# Changing a nanobody against a putative metal-sulfur cluster biosynthetic enzyme

Target, from Desulfomonile tiedjei: MSRRDELEQVLSQIIDPETGLSIVRMEIIHDLAEHDGKVSLVFRPSSPVCPMAYSLANAIKQKIGSIEWVDSVTINVENFVRADHLQSLLNG

Starting nanobody, numbered sequentially: QVQLQESGGGLVQPGGSLRLSCSASGSSISDYVLGWYRQALGKQRELVANIFSDGYINYIDSVKGRFTISRDNAKNMVYLQMNSLKPEDTAVYFCNALVIELTPDYPIKNYWGQGTQVTVSS

This is the structural model for those sequences.
Amino acid sequence: MSRRDELEQVLSQIIDPETGLSIVRMEIIHDLAEHDGKVSLVFRPSSPVCPMAYSLANAIKQKIGSIEWVDSVTINVENFVRADHLQSLLNG
Amino acid sequence: QVQLQESGGGLVQPGGSLRLSCSASGSSISDYVLGWYRQALGKQRELVANIFSDGYINYIDSVKGRFTISRDNAKNMVYLQMNSLKPEDTAVYFCNALVIELTPDYPIKNYWGQGTQVTVSS
Repeated sequence: MSRRDELEQVLSQIIDPETGLSIVRMEIIHDLAEHDGKVSLVFRPSSPVCPMAYSLANAIKQKIGSIEWVDSVTINVENFVRADHLQSLLNG
Repeated sequence: QVQLQESGGGLVQPGGSLRLSCSASGSSISDYVLGWYRQALGKQRELVANIFSDGYINYIDSVKGRFTISRDNAKNMVYLQMNSLKPEDTAVYFCNALVIELTPDYPIKNYWGQGTQVTVSS
């Protein structure tokens, strides 16, 4: 299993509380990339205003970070009214 | 641990007003994102308004200009003033408190009240 496939498998386990669907099926994750254990992605929550985006983004970070070969996770946030605030909490 | 209890719901005519209150107990709500959600019969629960600890406020478009969220941290209260009510606002309204401090603990602390019914009908 490639590192990319492992990332996608792990992410498929996460359910968006707004929709009850896997985040993979909802296009919440964009631009997923891996290089030498450094993982990056763009998070676009399903609601631009719902603060449950904080819970979901944290779940994504924790789930990816649990993989043994992952050295870092960087999450850029888009389409959210408090994108800068959330991004600073995730990456800070 | 926070417990939330809503009050102020009821039956009101279109164009009328109601003020919902949510009382928190167990610990201070000063650092929480506080919100009001609603769920109409047969529909998904939807955000109505929220207010962050730093005072940042959001409303959904359908309630802008009609509803006002506020918080009183000293009294551990959050309020929703609902003016110019419409039949479409009929729902059970829920108070929510969310800790947005990101920690290794996957379940972020998220607390819900039991709900209060608002019915807008002639």

All structures and binding effects here are computed, not measured.

## L to P at position 98, T to E at position 103

Problem: Do these changes make the nanobody a weaker binder?

Solution: Yes, predicted binding weakens. In the parent sequence's CDR3, L98 rests against target P51, and T103's backbone hydrogen-bonds to target N58. The mutant cannot be placed reliably, perhaps because proline distorts the loop's base.

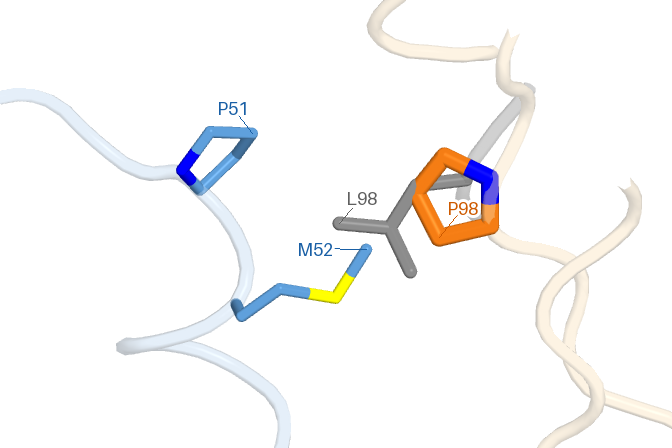
L to P at position 98, overlaid on the parent pose near target P51 and M52, with the old side chain gray, the new orange and target residues blue. In every panel, a dashed line is a polar contact in that particular model; some don't hold up in repeat predictions, and the text doesn't count them.

## Y to F at position 56, P to A at position 104

Problem: What consequence does this pair have for binding?

Solution: Essentially none is predicted, so neither change is kept. In CDR2, F56 still meets target R82, suggesting the hydroxyl is dispensable. A104 settles against target Q62, while binder N110 and W112 lose target M52.

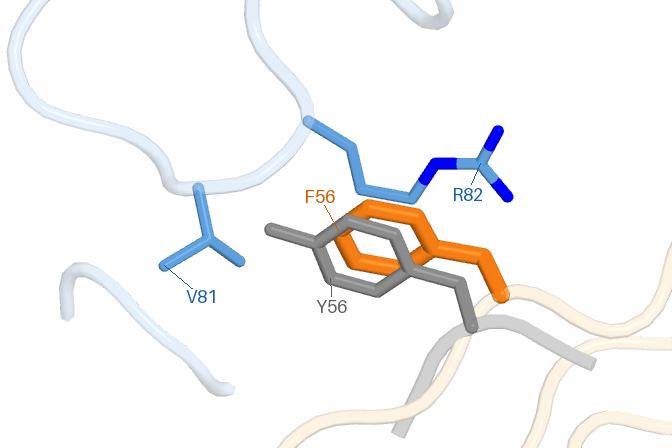
Y to F at position 56, with target V81 and R82.

## E to H at position 101, P to A at position 104

Problem: Are these changes expected to enhance or reduce affinity?

Solution: They are expected to do neither, and the parent sequence stays. Position 101 has no stable target contact either way. A104 gains a backbone hydrogen bond to target N58, without evident benefit.

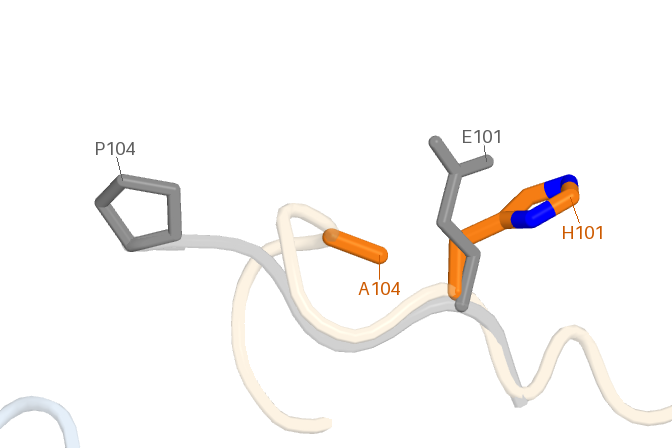
E to H at position 101 and P to A at position 104, with the parent overlaid on the new pose.

## N to W at position 50, Y to W at position 56, N to L at position 110

Problem: Is this mutant a stronger binder?

Solution: No, it is predicted to bind about as well and is set aside. W50 trades a hydrogen bond to target V49's backbone for broad packing, W56 adds target V81, and L110 keeps target M52. More contact need not mean a better design.

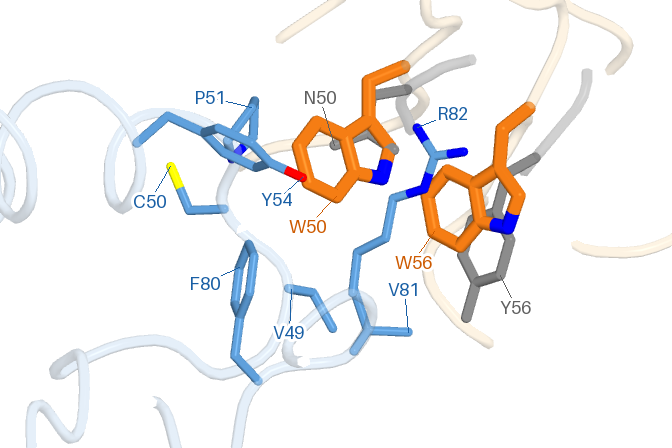
N to W at position 50 and Y to W at position 56, with target residues including V49, P51, V81 and R82.

## I to M at position 100, L to N at position 102

Problem: Does this pair weaken binding?

Solution: Yes, modelled binding is weaker. Originally, I100 touches target Y54, and L102 lies against target N58, L89 and L90. No dependable pose emerges; polar asparagine plausibly suits those helical leucines poorly.

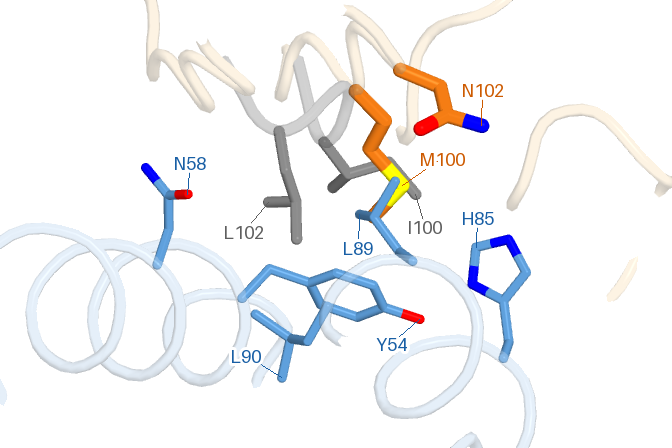
I to M at position 100 and L to N at position 102, with target Y54, N58, H85, L89 and L90.

## I to R at position 100, Y to L at position 106

Problem: What do these changes do to binding?

Solution: Predicted binding becomes far weaker, with no trustworthy pose. Arginine brings charge where I100 meets target Y54, and leucine removes the ring lying on target A59. Either could be responsible.

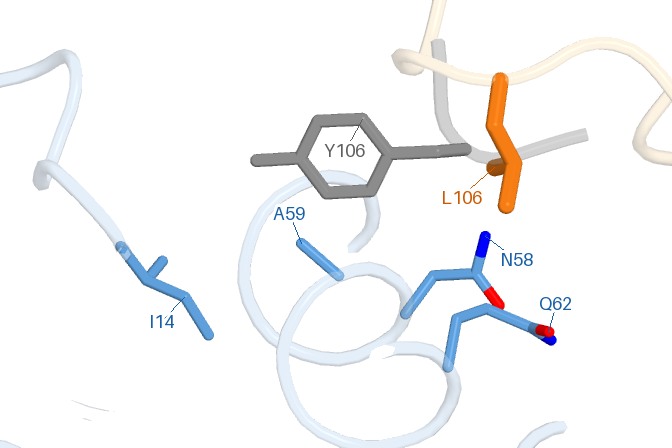
Y to L at position 106, overlaid on the parent pose near target I14, N58, A59 and Q62.

## D to L at position 54, Y to F at position 106

Problem: Should this pair raise or lower affinity?

Solution: It is expected to lower it. The mutant's placement is uncertain, but leucine cannot reproduce D54's salt bridge to target R82. That may matter more than the hydroxyl lost from Y106, which contacts target A59.

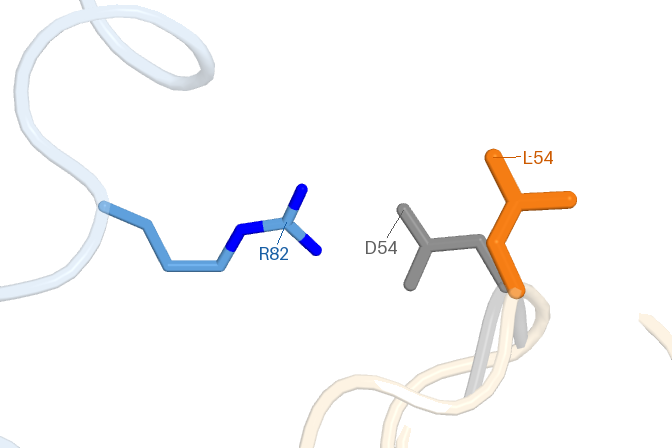
D to L at position 54, overlaid on the parent pose near target R82.

## D to G at position 54, Y to L at position 106

Problem: Does this mutant bind more strongly?

Solution: No, it is predicted to bind far more weakly and finds no convincing pose. Both the charge facing target R82 and the ring on target A59 disappear. Comparison with the previous mutant suggests that position 106 prefers an aromatic, though position 54 also differs.

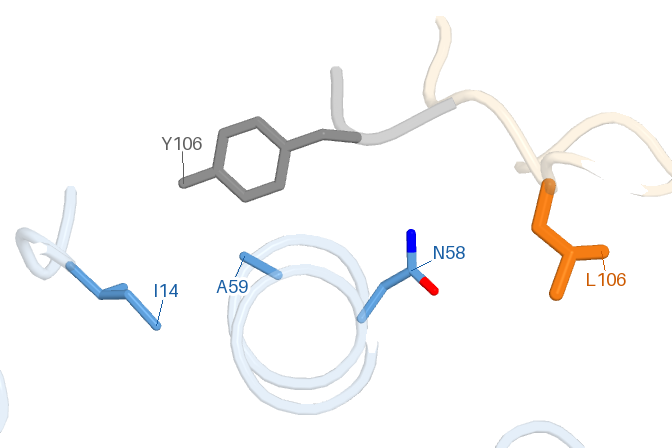
Y to L at position 106, overlaid on the parent pose near target I14, N58 and A59.

## V to N at position 99, P to A at position 104

Problem: Do these changes make a weaker binder?

Solution: No, a stronger one is predicted, and it becomes the parent sequence. Before and after, position 99 has no lasting target contact and position 104 only grazes target Q62. The contacts do not explain the gain.

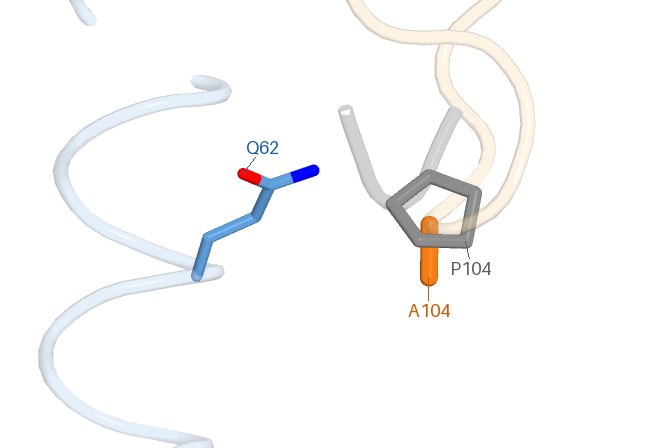
P to A at position 104, with target Q62.

## N to F at position 50, D to G at position 54, I to D at position 108

Problem: How does this combination affect binding?

Solution: Computed binding weakens. F50 touches target P51 but gives up the hydrogen bond to target V49. G54 loses the salt bridge, and D108 abandons isoleucine's packing against target Y54 and S55. Any of these losses could contribute.

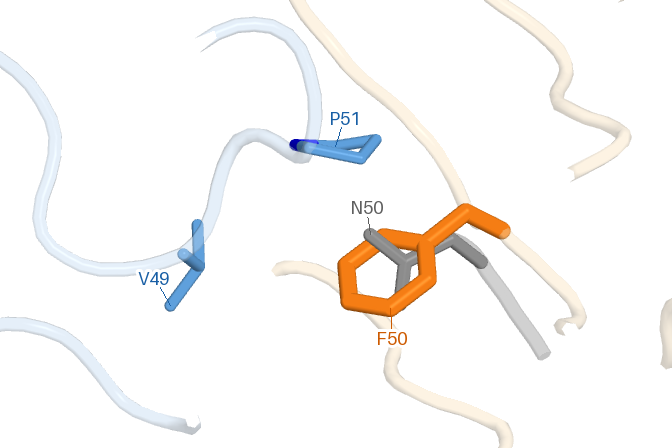
N to F at position 50, with target V49 and P51.

## L to M at position 98, L to Y at position 102

Problem: Is this pair likely to be affinity-enhancing or affinity-reducing?

Solution: It is expected to be reducing. M98 reaches target M52 as well as P51, but Y102 loses leucine's hold on target N58, L89 and L90. Tyrosine may be too bulky for that patch.

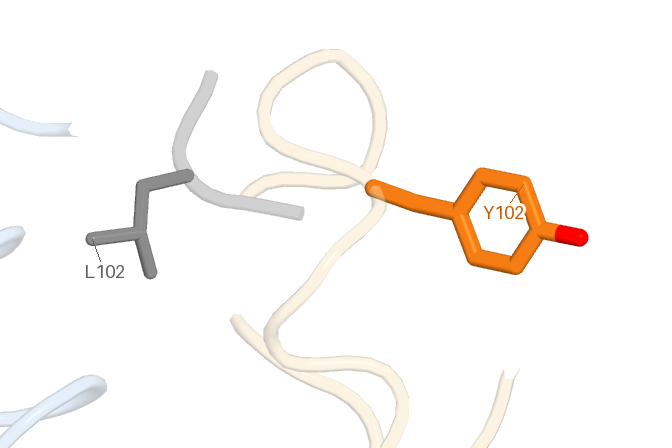
L to Y at position 102, with the parent overlaid on the new pose.

## V to M at position 33, D to Q at position 54, L to Y at position 98

Problem: Is this mutant a stronger binder?

Solution: No, it is modelled as far weaker, with no reliable placement. V33 in CDR1 and L98 both touch target P51, which larger residues might crowd. Glutamine also removes the charge paired with target R82.

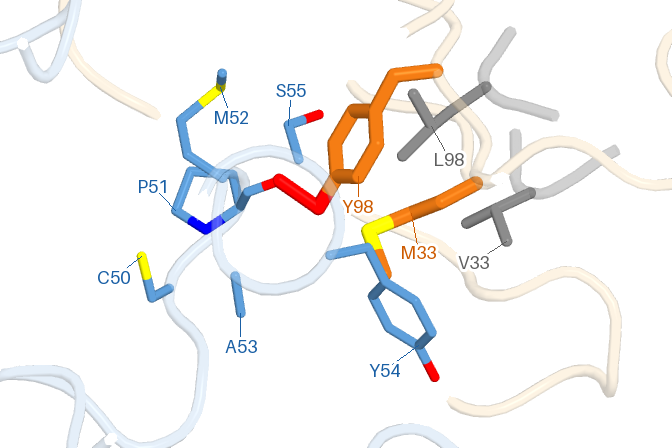
V to M at position 33 and L to Y at position 98, with target C50 through S55.

## F to D at position 52, N to H at position 58, N to D at position 110

Problem: Do these changes weaken binding?

Solution: Yes, predicted binding falls sharply, leaving the pose unresolved. In the parent sequence, F52 lies against target Y54 and R82, binder N58 brushes target V81, and N110 meets target M52. Burying two new carboxylates there is probably costly.

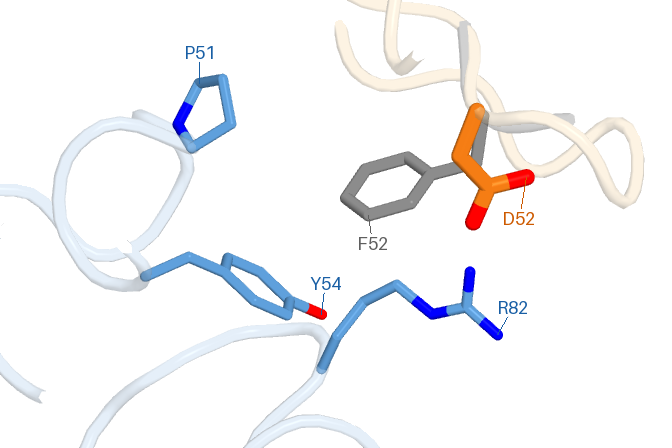
F to D at position 52, overlaid on the parent pose near target P51, Y54 and R82.

## L to F at position 98, I to F at position 108

Problem: What consequence do two phenylalanines have for binding?

Solution: Predicted binding is about unchanged, so the parent sequence stays. F98 keeps target P51 and adds target M52, while F108 keeps target S55 but loses target Y54. Gain and loss may cancel.

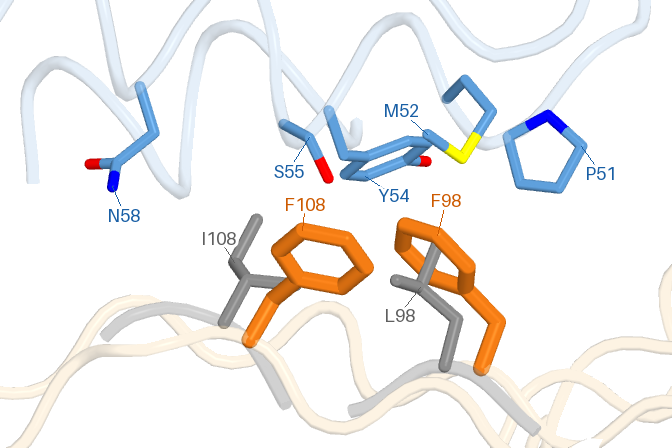
L to F at position 98 and I to F at position 108, with target P51, M52, Y54, S55 and N58.

## N to Y at position 50, L to G at position 98

Problem: Should these changes enhance or reduce affinity?

Solution: A reduction is expected. Y50 preserves the hydrogen bond to target V49 and touches target P51, but G98 loses its own contact with that proline. The missing leucine side chain seems the likelier cause.

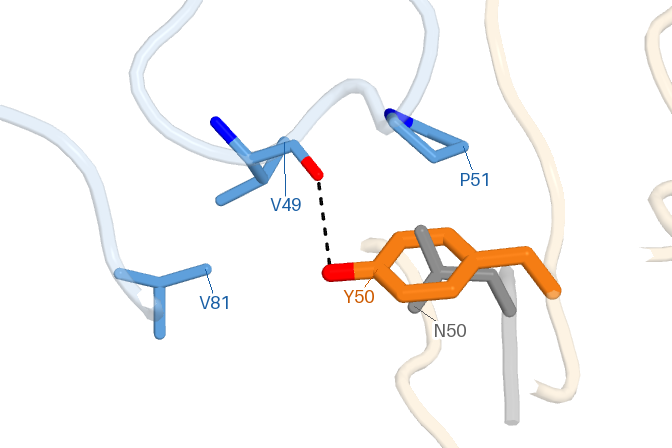
N to Y at position 50, with target V49, P51 and V81.

## D to P at position 54, L to D at position 102

Problem: Does this mutant bind more tightly?

Solution: No, computed binding is far weaker, and no credible pose appears. Proline cannot form the salt bridge to target R82, and aspartate would bring charge against hydrophobic target L89 and L90.

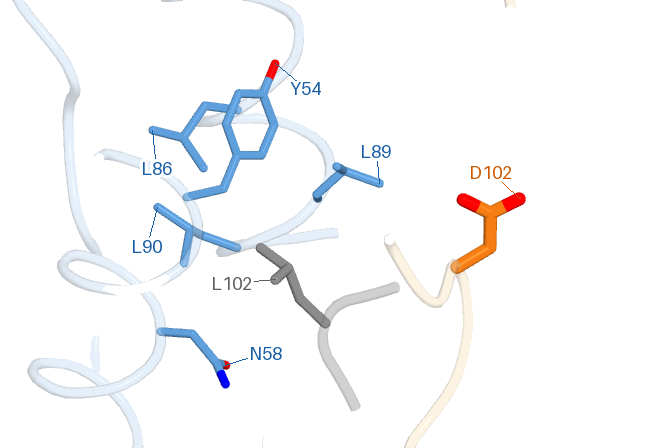
L to D at position 102, overlaid on the parent pose near target Y54, N58, L86, L89 and L90.

## N to L at position 50, N to V at position 58

Problem: Does this pair make a weaker binder?

Solution: No, predicted binding strengthens, and both changes enter the parent sequence. L50 exchanges the hydrogen bond to target V49 for contact with target P51. V58 nestles against target V49 and V81, where asparagine only skims the latter. Nonpolar side chains plausibly suit these hydrophobic residues.

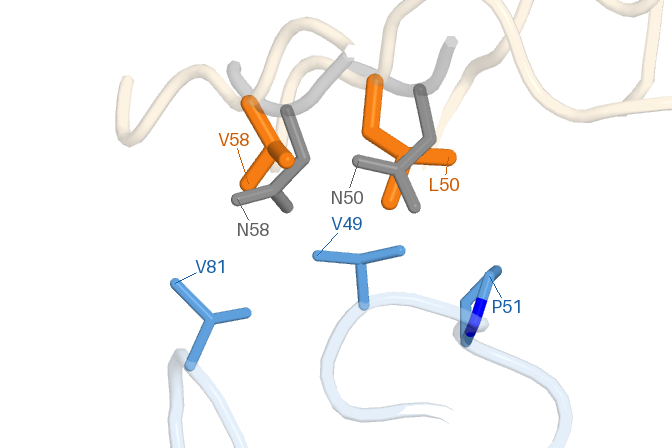
N to L at position 50 and N to V at position 58, with target V49, P51 and V81.

## L to N at position 50, Y to F at position 56, L to I at position 102

Problem: What does this combination do to binding?

Solution: Modelled binding becomes stronger, making this the parent sequence. N50 and F56 keep their predecessors' partners, while I102 adds target K61 to target N58, L89 and L90. Binder V33 and L47 gain target P51, and W112 gains target M52, although I108 loses target Y54. The overall fit may be better, but no single change can claim credit.

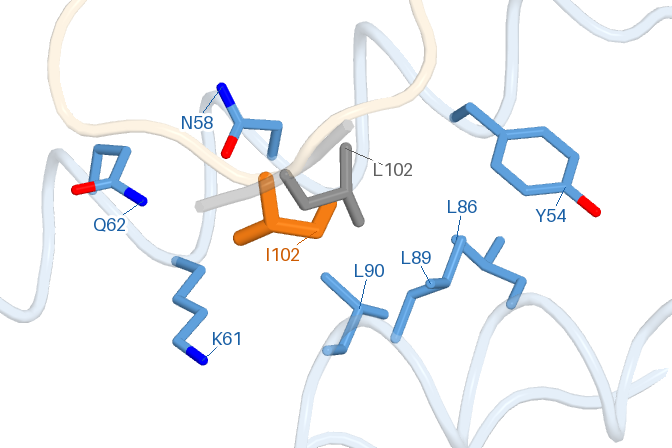
L to I at position 102, with target residues including N58, K61, L89 and L90.

## L to H at position 98, E to H at position 101

Problem: Are two histidines expected to enhance or reduce affinity?

Solution: They are expected to reduce it. H98 keeps target M52 and hydrogen-bonds to target S55 but loses target P51, while position 101 remains unengaged. The polar bond apparently fails to repay the lost packing.

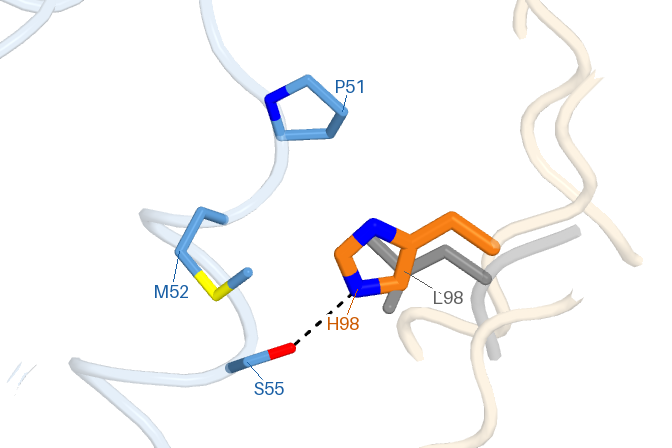
L to H at position 98, with target P51, M52 and S55.

## What the target wants

The best design comes from the mutant combining N50, F56 and I102: QVQLQESGGGLVQPGGSLRLSCSASGSSISDYVLGWYRQALGKQRELVANIFSDGFIVYIDSVKGRFTISRDNAKNMVYLQMNSLKPEDTAVYFCNALNIEITADYPIKNYWGQGTQVTVSS

It differs from the start at F56, V58, N99, I102 and A104. It is predicted to bind far better, with moderate confidence in the modelled interface.

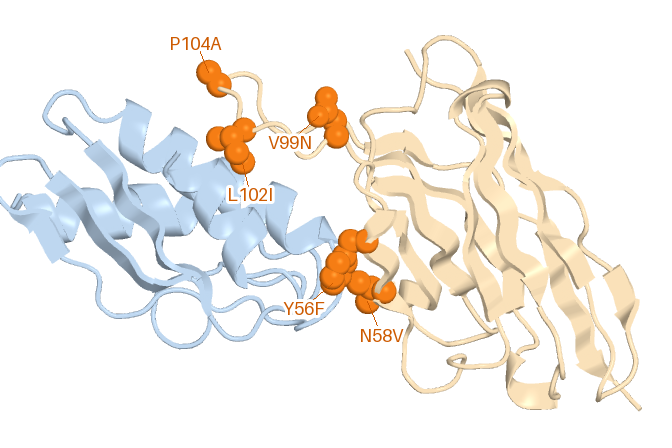
The final complex, with the target pale blue, the binder pale orange and changed side chains as orange spheres.

Because every mutant combines changes, preferences at single positions are inferences. In CDR2, the predictions favor aromatic F52 against target Y54 and R82, acidic D54 paired with target R82, an aromatic at position 56, and a small hydrophobe at position 58 against target V49 and V81. Position 50 accepts asparagine or leucine.

In CDR3, they favor leucine or possibly phenylalanine at position 98 on target P51 and M52, isoleucine at position 100 on target Y54, a branched hydrophobe at position 102 against target L89 and L90, and Y106 on target A59.

They disfavor removing D54, putting charge at positions 52, 100, 102 or 108, shrinking Y106 to leucine, and placing proline, glycine or a polar ring at position 98.